Side-chain swaps in an antibody against a DUF951 protein

The antibody Fv in this study covered a patch of β-strands, with adjoining loops and part of a helix, on a DUF951 domain-containing protein from Chloroflexota. The surface was rich in arginine, with hydrophobic side chains lying among the charges. All structures and effects on binding described here were computed rather than measured.

Target sequence: MQQPLHFALGDRLRMRKKHPCGSFDWEVVRIGADIGIVCERCGRRVLLPRSQVERRIKEILPRKVKTQDDFFKEE

Starting antibody: VH: QVQLVQSEAEVKKPGSSVKVSCKASGGSFDISTISWVRQAPGQGLEWMGGIINFFDATNYAQKFQGRVTITADKSTSTAYMELSSLRSEDTAVYYCARDSDNKRGYLYLPLAYWGQGTLVTVSS VL: DIQMTQSPSSLSASVGDRVTITCRASQSISSDLNWYQQKPGKAPKLLIYAASKLQSGVPSRFSGSGSGTDFTLTISSLQPEDFATYYCQQSWSLPWTFGQGTKVEIK

Computed backbone of the complex, before any changes:
């Protein structure tokens, strides 16, 4: 039996289509019947039904591991 | 600044269709979300549906499912809403509205920019 | 669908009055509640988003509060240009839904 695809807050989704900002990658910021995602490069935010997100994912990526250098570069 | 300019008022007969246009300027149309909201005379606001332009993803309120079609033409920065099988109760002002260009981190989806509205009158 | 119920449906007030409008959601919407002002013959104008965040260019006499199911729009000192109809709207779950509106009239 296949389990439903489960999204968690902070999951990273590589979409099949490249965003005009140059990124394929989106972070999950809301979970429910509808899924909220944010483009990792430009910050554009959208809310989609779960099924519409599932159809558009190429792959689920490992979460980014932030280093202390990344925190110090952060504005 | 983002501006949304809609097509002119229309008078339609019952059973026909109407297609309202919404031309955007001054913004990033390709990554925007366009909603359509109507308001019958003396009544409140009613969300009909919307399109996420990047994903070509449409969502419709159940009440309009099967009668409404929302599309976008990225080359002209124009969104369209077509409502079929018109009835007298479809007489309303139809607005297009666009999400904000808010910063990343929070999922805030207010309707920040609005067109001027298009009156559609359905009468025999 | 999440139903949004505004109270009151209308009110009469004088310039300088403190005005309070409430909005109740049929289920929790966290803080994903927006407030709009609409004057006759005009498109709605965004005032408050995320329950309490003031939209750019909106006077500070407008404020919003609440989370979960109960929300409030407050006008601290009503001005002549504030006589309008006010709508709440949830952006937590599709389809997005509006309250029925609150008309603020001159006493």
């Amino acid at each position: 039996m296949q389990q439903p695809l489960h999204f968690a807050l902070g999951d990273r989704l590589r979409m099949r289509k490249k965003h005009p900002c140059g990124s394929f990658d989106w972070e999950v910021v809301r979970i429910g019947a509808d899924i909220g995602i944010v483009c990792e490069r430009c910050g554009r935010r959208v809310l989609l039904p779960r099924s519409q997100v599932e159809r558009r994912i190429k792959e689920i990526l490992p979460r980014k591991v932030k280093t202390q250098d990344d925190f110090f570069k952060e504005e | 600044q983002v501006q949304l300019v809609q097509s002119e008022a229309e008078v339609k007969k019952p059973g026909s269709s109407v297609k309202v246009s919404c031309k955007a300027s001054g913004g990033s149309f390709d990554i925007s979300t366009i909603s359509w909201v109507r308001q019958a005379p003396g009544q409140g606001l009613e969300w009909m549906g919307g399109i996420i332009n990047f994903f070509d993803a449409t969502n419709y309120a159940q009440k309009f499912q099967g009668r409404v079609t929302i599309t976008a033409d990225k080359s002209t920065s124009t969104a369209y809403m077509e409502l079929s099988s018109l009835r007298s109760e479809d007489t309303a002002v139809y607005y297009c509205a666009r999400d904000s260009d808010n910063k990343r981190g929070y999922l805030y989806l207010p309707l920040a920019y609005w067109g001027q509205g298009t009156l559609v009158t359905v009468s025999s | 669908d999440i139903q949004m119920t505004q109270s009151p449906s209308s009110l009469s007030a004088s310039v300088g009055d403190r005005v309070t409008i409430t909005c109740r959601a049929s289920q929790s919407i966290s803080s994903d509640l927006n407030w709009y002002q609409q004057k006759p013959g005009k498109a709605p104008k965004l005032l408050i988003y995320a329950a309490s965040k003031l939209q750019s260019g909106v006077p500070s006499r407008f404020s919003g509060s609440g989370s979960g199911t109960d929300f409030t729009l407050t006008i601290s000192s009503l001005q002549p240009e504030d006589f309008a109809t006010y709508y709440c709207q949830q952006s937590w779950s599709l389809p997005w839904t509006f309250g029925q509106g609150t008309k603020v009239e001159i006493k």

The prefixes H: and L: mark the antibody's heavy and light chains, and unprefixed residues belong to the target. Numbering runs sequentially along each chain. Each mutant was built on, and compared with, the best design so far, called the template.

1. The first mutant was H:D99N + H:L107I + H:Y108D. H:D99 had formed a salt bridge with R44, H:L107 had rested against R30 and R45, and H:Y108 had grazed R45. Predicted affinity fell, and the starting antibody remained the template. H:D108 lay against R45, but the salt bridge was gone, H:I107 disengaged, and neighboring CDR-H3 residues lost hydrogen bonds. These losses probably outweighed the new contact.

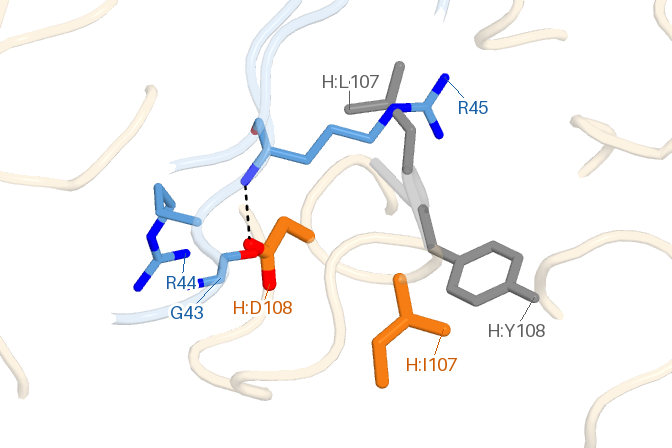
H:L107I and H:Y108D near G43, R44 and R45, with the old binder laid onto the new pose, old side chains gray, new ones orange and target residues blue. Only one of the repeated predictions is pictured each time, with dashes for its possible hydrogen bonds; the discussion ignores those that don't recur across predictions.

2. H:I31D + H:L107G replaced an isoleucine touching H19, P20 and R44, and the leucine beside R30 and R45. Predicted affinity rose, and this mutant became the template. In a shifted pose, H:D31 made a salt bridge with R44 and a hydrogen bond to H19, while H:G107 only brushed R45. H:F54 traded K17 and K18 for R44 and V46. A carboxylate plausibly suited the basic site, although the flexible glycine may also have contributed.

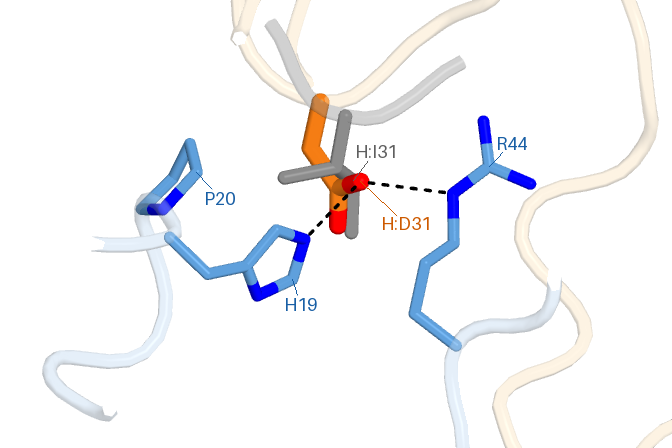
H:I31D beside H19, P20 and R44.

3. Next came H:F55L + H:T58A. H:F55 had nestled among M15, W26, I37, L48 and R56, and the H:T58 backbone had hydrogen-bonded to Q52. Predicted affinity was essentially unchanged, so the template was kept. Leucine reached only L48 and R56, and alanine preserved the backbone bond. The ring's wider reach appeared dispensable.

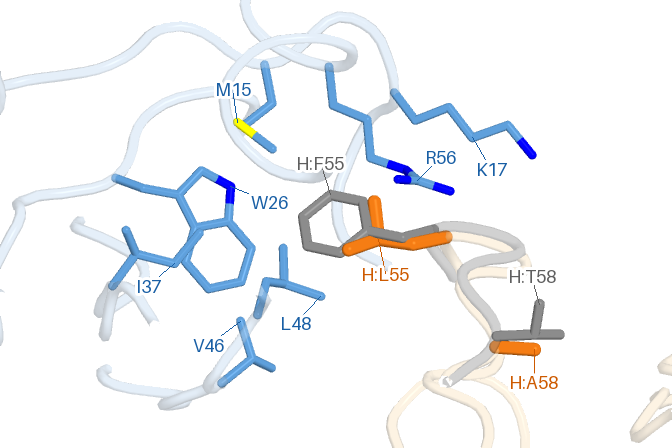
H:F55L and H:T58A with M15, W26, I37, L48 and R56.

4. H:D56I + H:Y108R altered an aspartate paired with K17 and a tyrosine that now lay across R30, R45, V46 and L47. The calculation disfavored the mutant, and it was dropped. H:I56 made a backbone hydrogen bond to R56 in place of the salt bridge, and H:R108 merely skimmed R45. Losing the ion pair, or exchanging a well-seated ring for a cation among arginines, could explain the result.

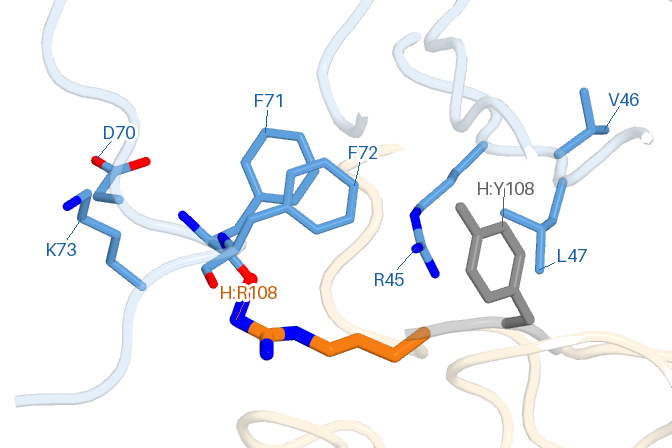
H:Y108R with R45, V46, L47 and the stretch from D70 to K73.

5. H:F55L + H:T58A + H:N102D revisited the ring near W26 and the threonine bonded to Q52, adding a swap at an asparagine with no lasting contact. The combination was computed to be neutral and was not adopted. Leucine again covered less surface, and H:D102 found no partner, so its charge apparently added little.

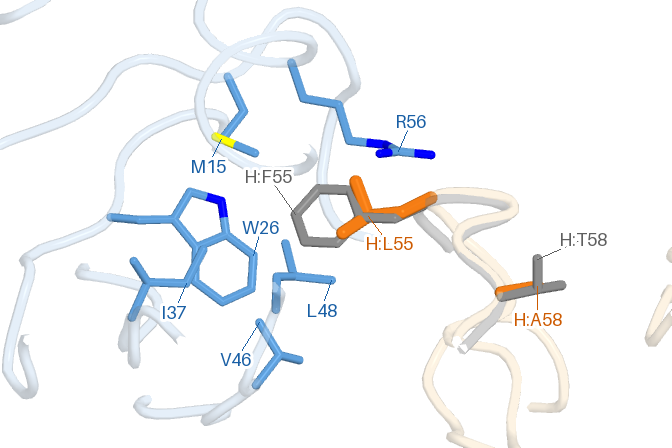
H:F55L and H:T58A alongside M15, W26, I37, V46, L48 and R56.

6. In H:D31L + H:A57S, the outgoing aspartate had engaged H19, P20 and R44, and the alanine had lightly touched L48, Q52 and R56. Predicted affinity fell sharply, and the template stood. H:S57 gained a hydrogen bond to Q52. H:L31 still met H19 and P20 but held R44 only through its backbone, and H:D56 parted from K17. The lost salt bridges were the likely cost.

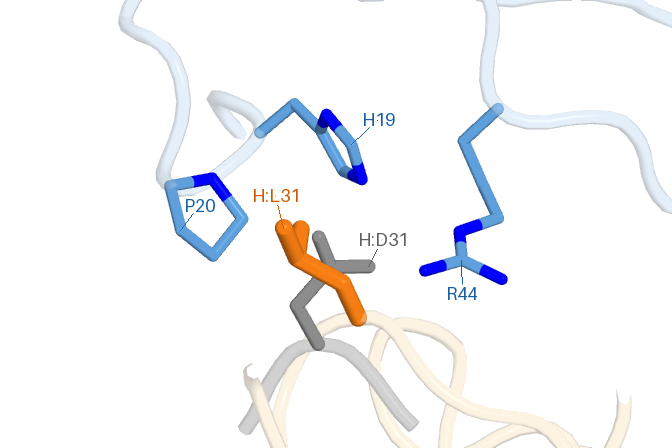
H:D31L next to H19, P20 and R44.

7. H:D31G + H:L109M changed the same R44-paired aspartate and a leucine that no longer had a steady contact. The mutant was expected to be a weaker binder and was set aside. Glycine offered only a backbone hydrogen bond to R44, and methionine did not engage the target. The missing carboxylate again seemed responsible.

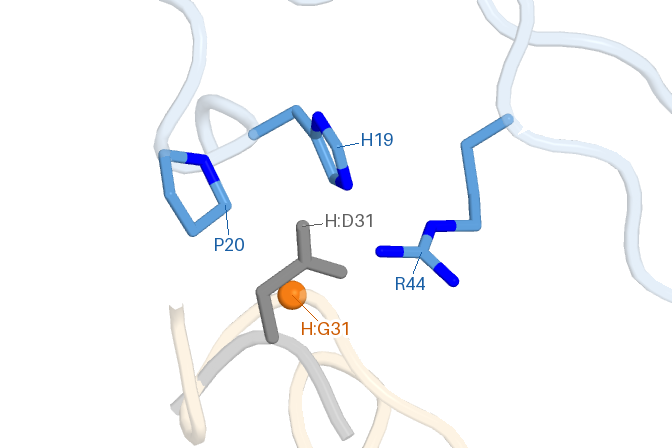
H:D31G with H19, P20 and R44.

8. H:D99E + L:L94F lengthened the other aspartate paired with R44 and enlarged a leucine touching D34 and P49. The calculation showed no clear preference, leaving the template in place. H:E99 lost the salt bridge, while L:F94 extended onto L47 and L48. The effects may have canceled, or a nearby negative charge may have sufficed.

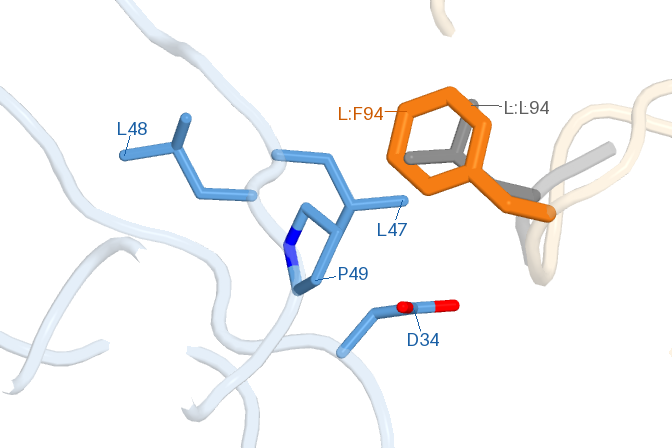
L:L94F beside D34, L47, L48 and P49.

9. H:T58A + H:P110F + L:W96V replaced the threonine bonded to Q52, a proline without a stable target contact, and a tryptophan resting on L47. The set was computed to be favorable and became the template. H:A58 kept the backbone bond, neither H:F110 nor L:V96 engaged the target, and the salt bridge from H:D56 to K17 disappeared. These contacts did not explain the gain.

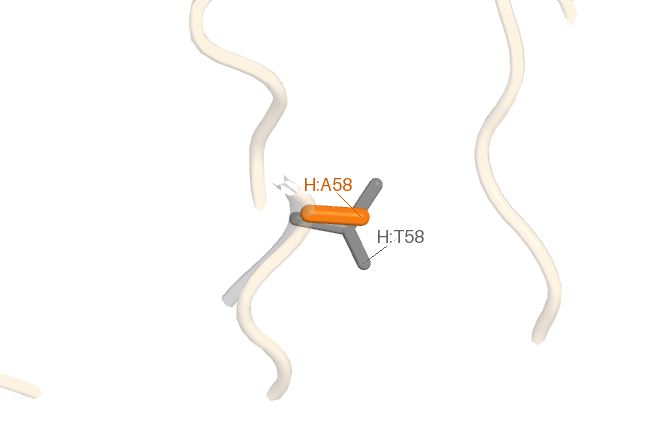
H:T58A, with no target residue close enough to be drawn.

10. H:D99K + L:S93T + L:L94F changed an aspartate bridged to R44, a serine grazing D34 and L47, and the leucine against D34 and P49. The calculation strongly disfavored this mutant, and it was discarded. L:T93 hydrogen-bonded to D34 and L:F94 spread as before, but H:K99 put a positive charge near R44. Since mutant 8 had tolerated L:L94F, repulsion was the likeliest cause.

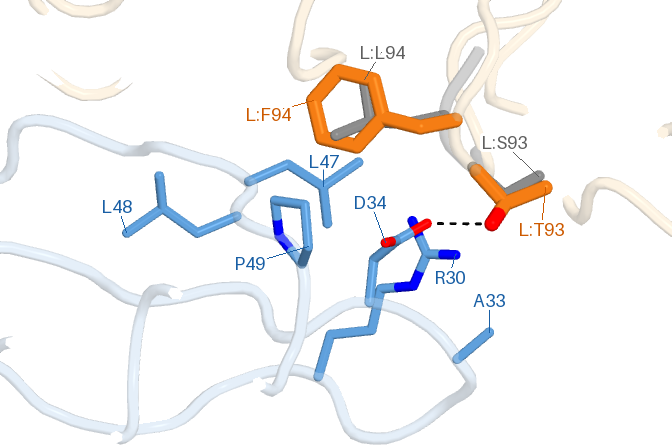
L:S93T and L:L94F with R30, D34, L47, L48 and P49.

11. H:D30S + H:F55L swapped an aspartate at the edge of P20 and the ring among M15, W26, I37, L48 and R56. Predicted affinity fell, so neither swap was kept. H:S30 still grazed P20, leucine reached less far, and hydrogen bonds from H:T33 to R44 and H:Y108 to R45 vanished. Because H:F55L had been tolerated earlier, the loss of negative charge near a basic surface may have mattered.

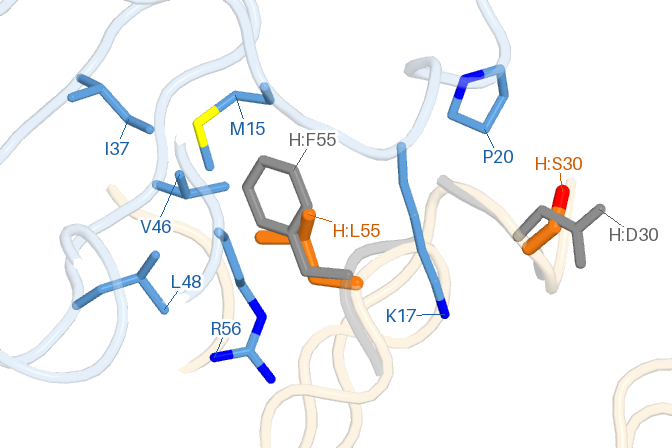
H:D30S and H:F55L with M15, K17, P20, I37, L48 and R56.

12. H:D31S + H:F55L combined the same ring swap with a change to the aspartate that held H19, P20 and R44. The pair was computed to be unfavorable, and the template stayed. Leucine behaved as before. Serine touched P20 and made a backbone bond to R44, but lacked the salt bridge and the H19 hydrogen bond, suggesting that polarity alone could not replace the charge.

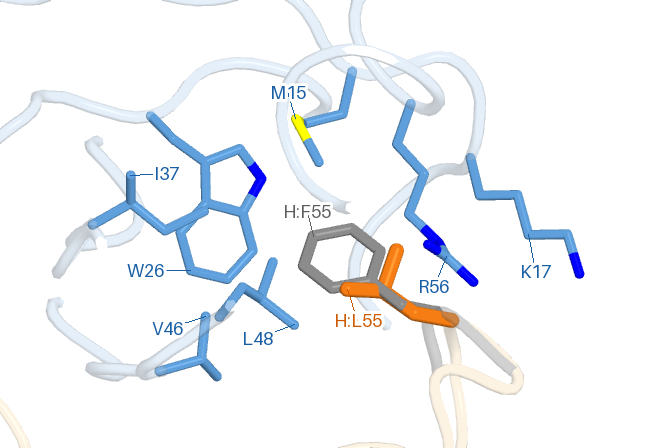
H:F55L amid M15, W26, I37, L48 and R56.

13. In H:K103H + H:Y108F + L:S30R, the lysine had touched C42, the tyrosine had covered R30, G36 and R45 to L47 while hydrogen-bonding to R45, and the serine had lacked a partner. Predicted affinity held level, and the template was retained. H:H103 reached C42, G43 and R44, and L:R30 stayed free. H:F108 kept the packing without the hydrogen bond, so the ring probably mattered more than its hydroxyl.

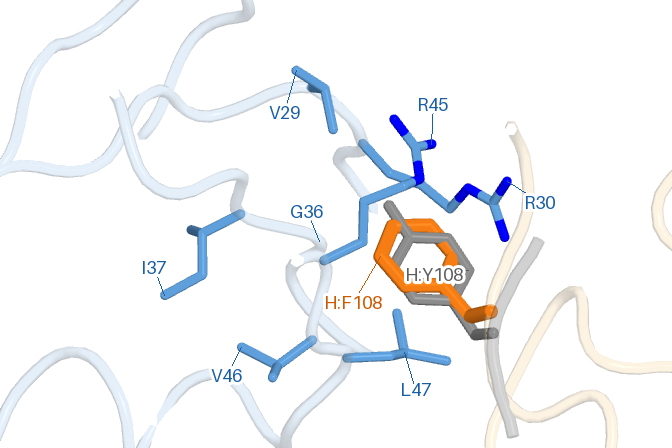
H:Y108F with R30, G36, R45, V46 and L47.

14. H:S32Q + H:F54H + H:K103T replaced a serine brushing R44, a ring set against H19, P20, W26, R44 and V46, and the lysine on C42. The result was expected to be a weaker binder and was not carried forward. H:Q32 and H:T103 only grazed R44. H:H54 met K17 and H19 but left the other partners, and H:D31 packed less closely. Histidine was perhaps too polar for this site.

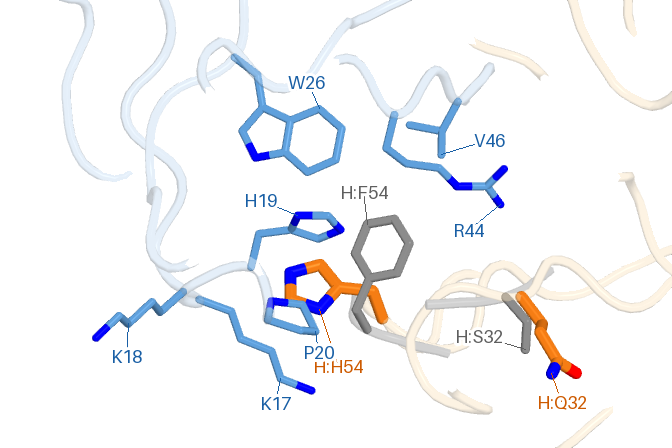
H:S32Q and H:F54H with K17, H19, P20, W26, R44 and V46.

15. H:N102R + H:Y106D altered an unengaged asparagine and a tyrosine that only skimmed R45. The computed effect was negligible, and the template stood. The new side chains made glancing contacts with R44 and R45, respectively, and H:K103 left C42. Both swapped positions appeared peripheral, and the C42 contact seemed expendable.

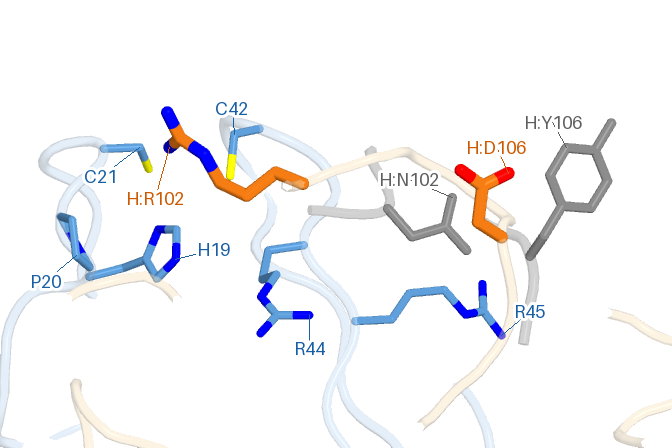
H:N102R and H:Y106D near C42, R44 and R45.

16. H:D31K + H:K103N exchanged the aspartate at H19, P20 and R44, together with the lysine against C42. The calculation disfavored the pair, and it was dropped. H:K31 touched P20 but bonded to R44 only through its backbone, while H:N103 brushed G43 and R45. The outcome fit a preference for an acid at H:31, though neither swap was tested alone.

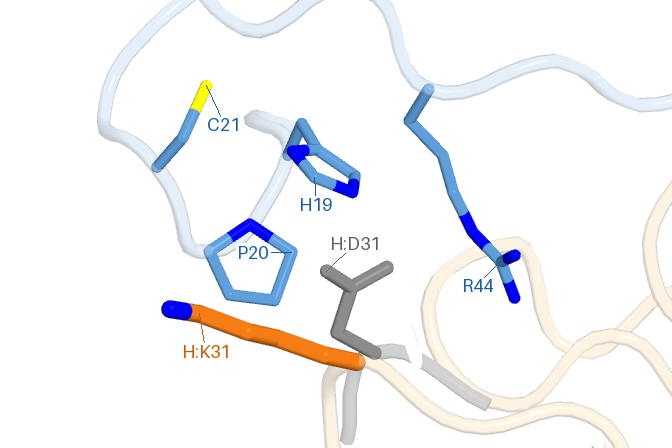
H:D31K beside H19, P20, C21 and R44.

17. H:F54L + H:S100P + H:G105T changed the ring spanning H19, P20, W26, R44 and V46, a serine grazing R44, and a glycine whose backbone bonded to R45. Predicted affinity fell steeply, and the template was kept. Leucine retained only H19 and W26, while the other two positions held their contacts. Poorer packing may have combined with strain from a stiffer CDR-H3.

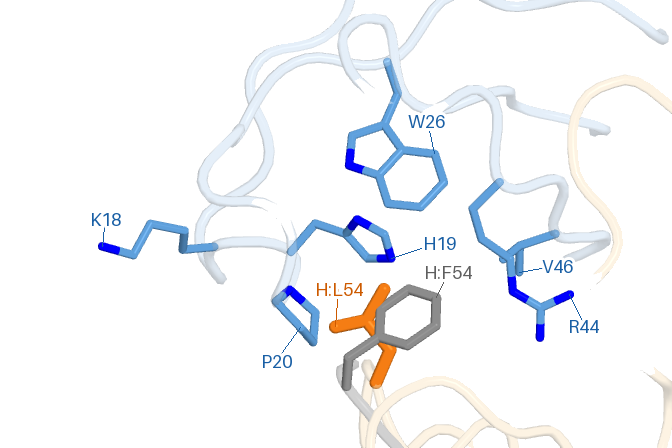
H:F54L with H19, P20, W26, R44 and V46.

18. H:F55L + L:V96W replaced the ring near M15, W26 and I37 and restored tryptophan in place of an unengaged valine. Predicted affinity scarcely moved, so the template remained. L:W96 regained L47, H:L55 kept L48 and R56, and L:D32 lost its salt bridge to R30. This hinted that L:W96V had not driven the gain in mutant 9.

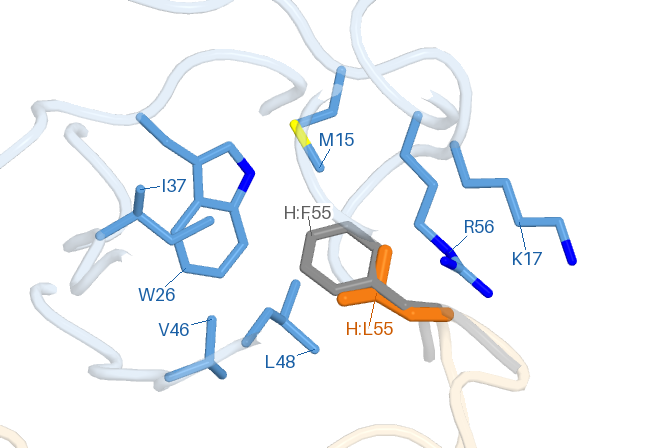
H:F55L near M15, W26, I37, L48 and R56.

The best design overall was mutant 9, which carried H:I31D + H:T58A + H:L107G + H:P110F + L:W96V relative to the start. It was expected to be a stronger binder than the starting antibody, and its interface was modeled with moderate confidence.

Final antibody: VH: QVQLVQSEAEVKKPGSSVKVSCKASGGSFDDSTISWVRQAPGQGLEWMGGIINFFDAANYAQKFQGRVTITADKSTSTAYMELSSLRSEDTAVYYCARDSDNKRGYGYLFLAYWGQGTLVTVSS VL: DIQMTQSPSSLSASVGDRVTITCRASQSISSDLNWYQQKPGKAPKLLIYAASKLQSGVPSRFSGSGSGTDFTLTISSLQPEDFATYYCQQSWSLPVTFGQGTKVEIK

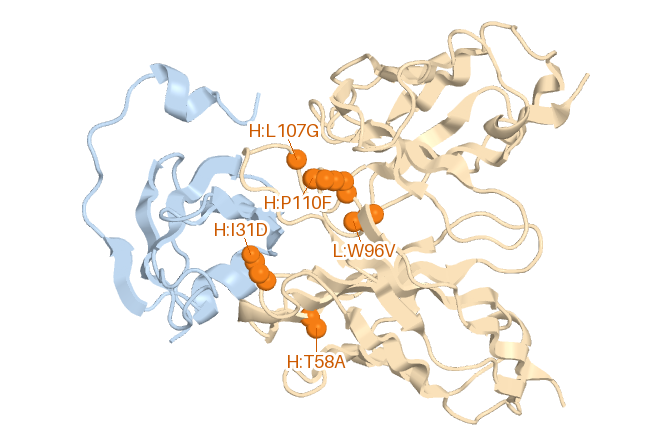
The whole final complex, with the target pale blue, the binder pale orange and side chains that differ from the start as orange spheres.

The predictions favored negative charge around R44, although every preference had to be inferred from swaps made in groups. Aspartate at H:31, which also hydrogen-bonded to H19, had the most consistent support. At H:99, aspartate supplied another salt bridge and glutamate was tolerated. The calculation also favored phenylalanine at H:54, against H19, P20 and W26, and tyrosine or phenylalanine at H:108, across R30 and the strand from R45 to L47. Either leucine or phenylalanine served at H:55 and L:94, and the backbone bond from H:58 to Q52 needed no more than alanine. The changes to avoid, by these predictions, were neutral or positive side chains at H:31 and H:99, histidine or leucine at H:54, charged residues at H:108, and possibly the loss of the acid at H:30 or a stiffening of CDR-H3 at H:100 and H:105.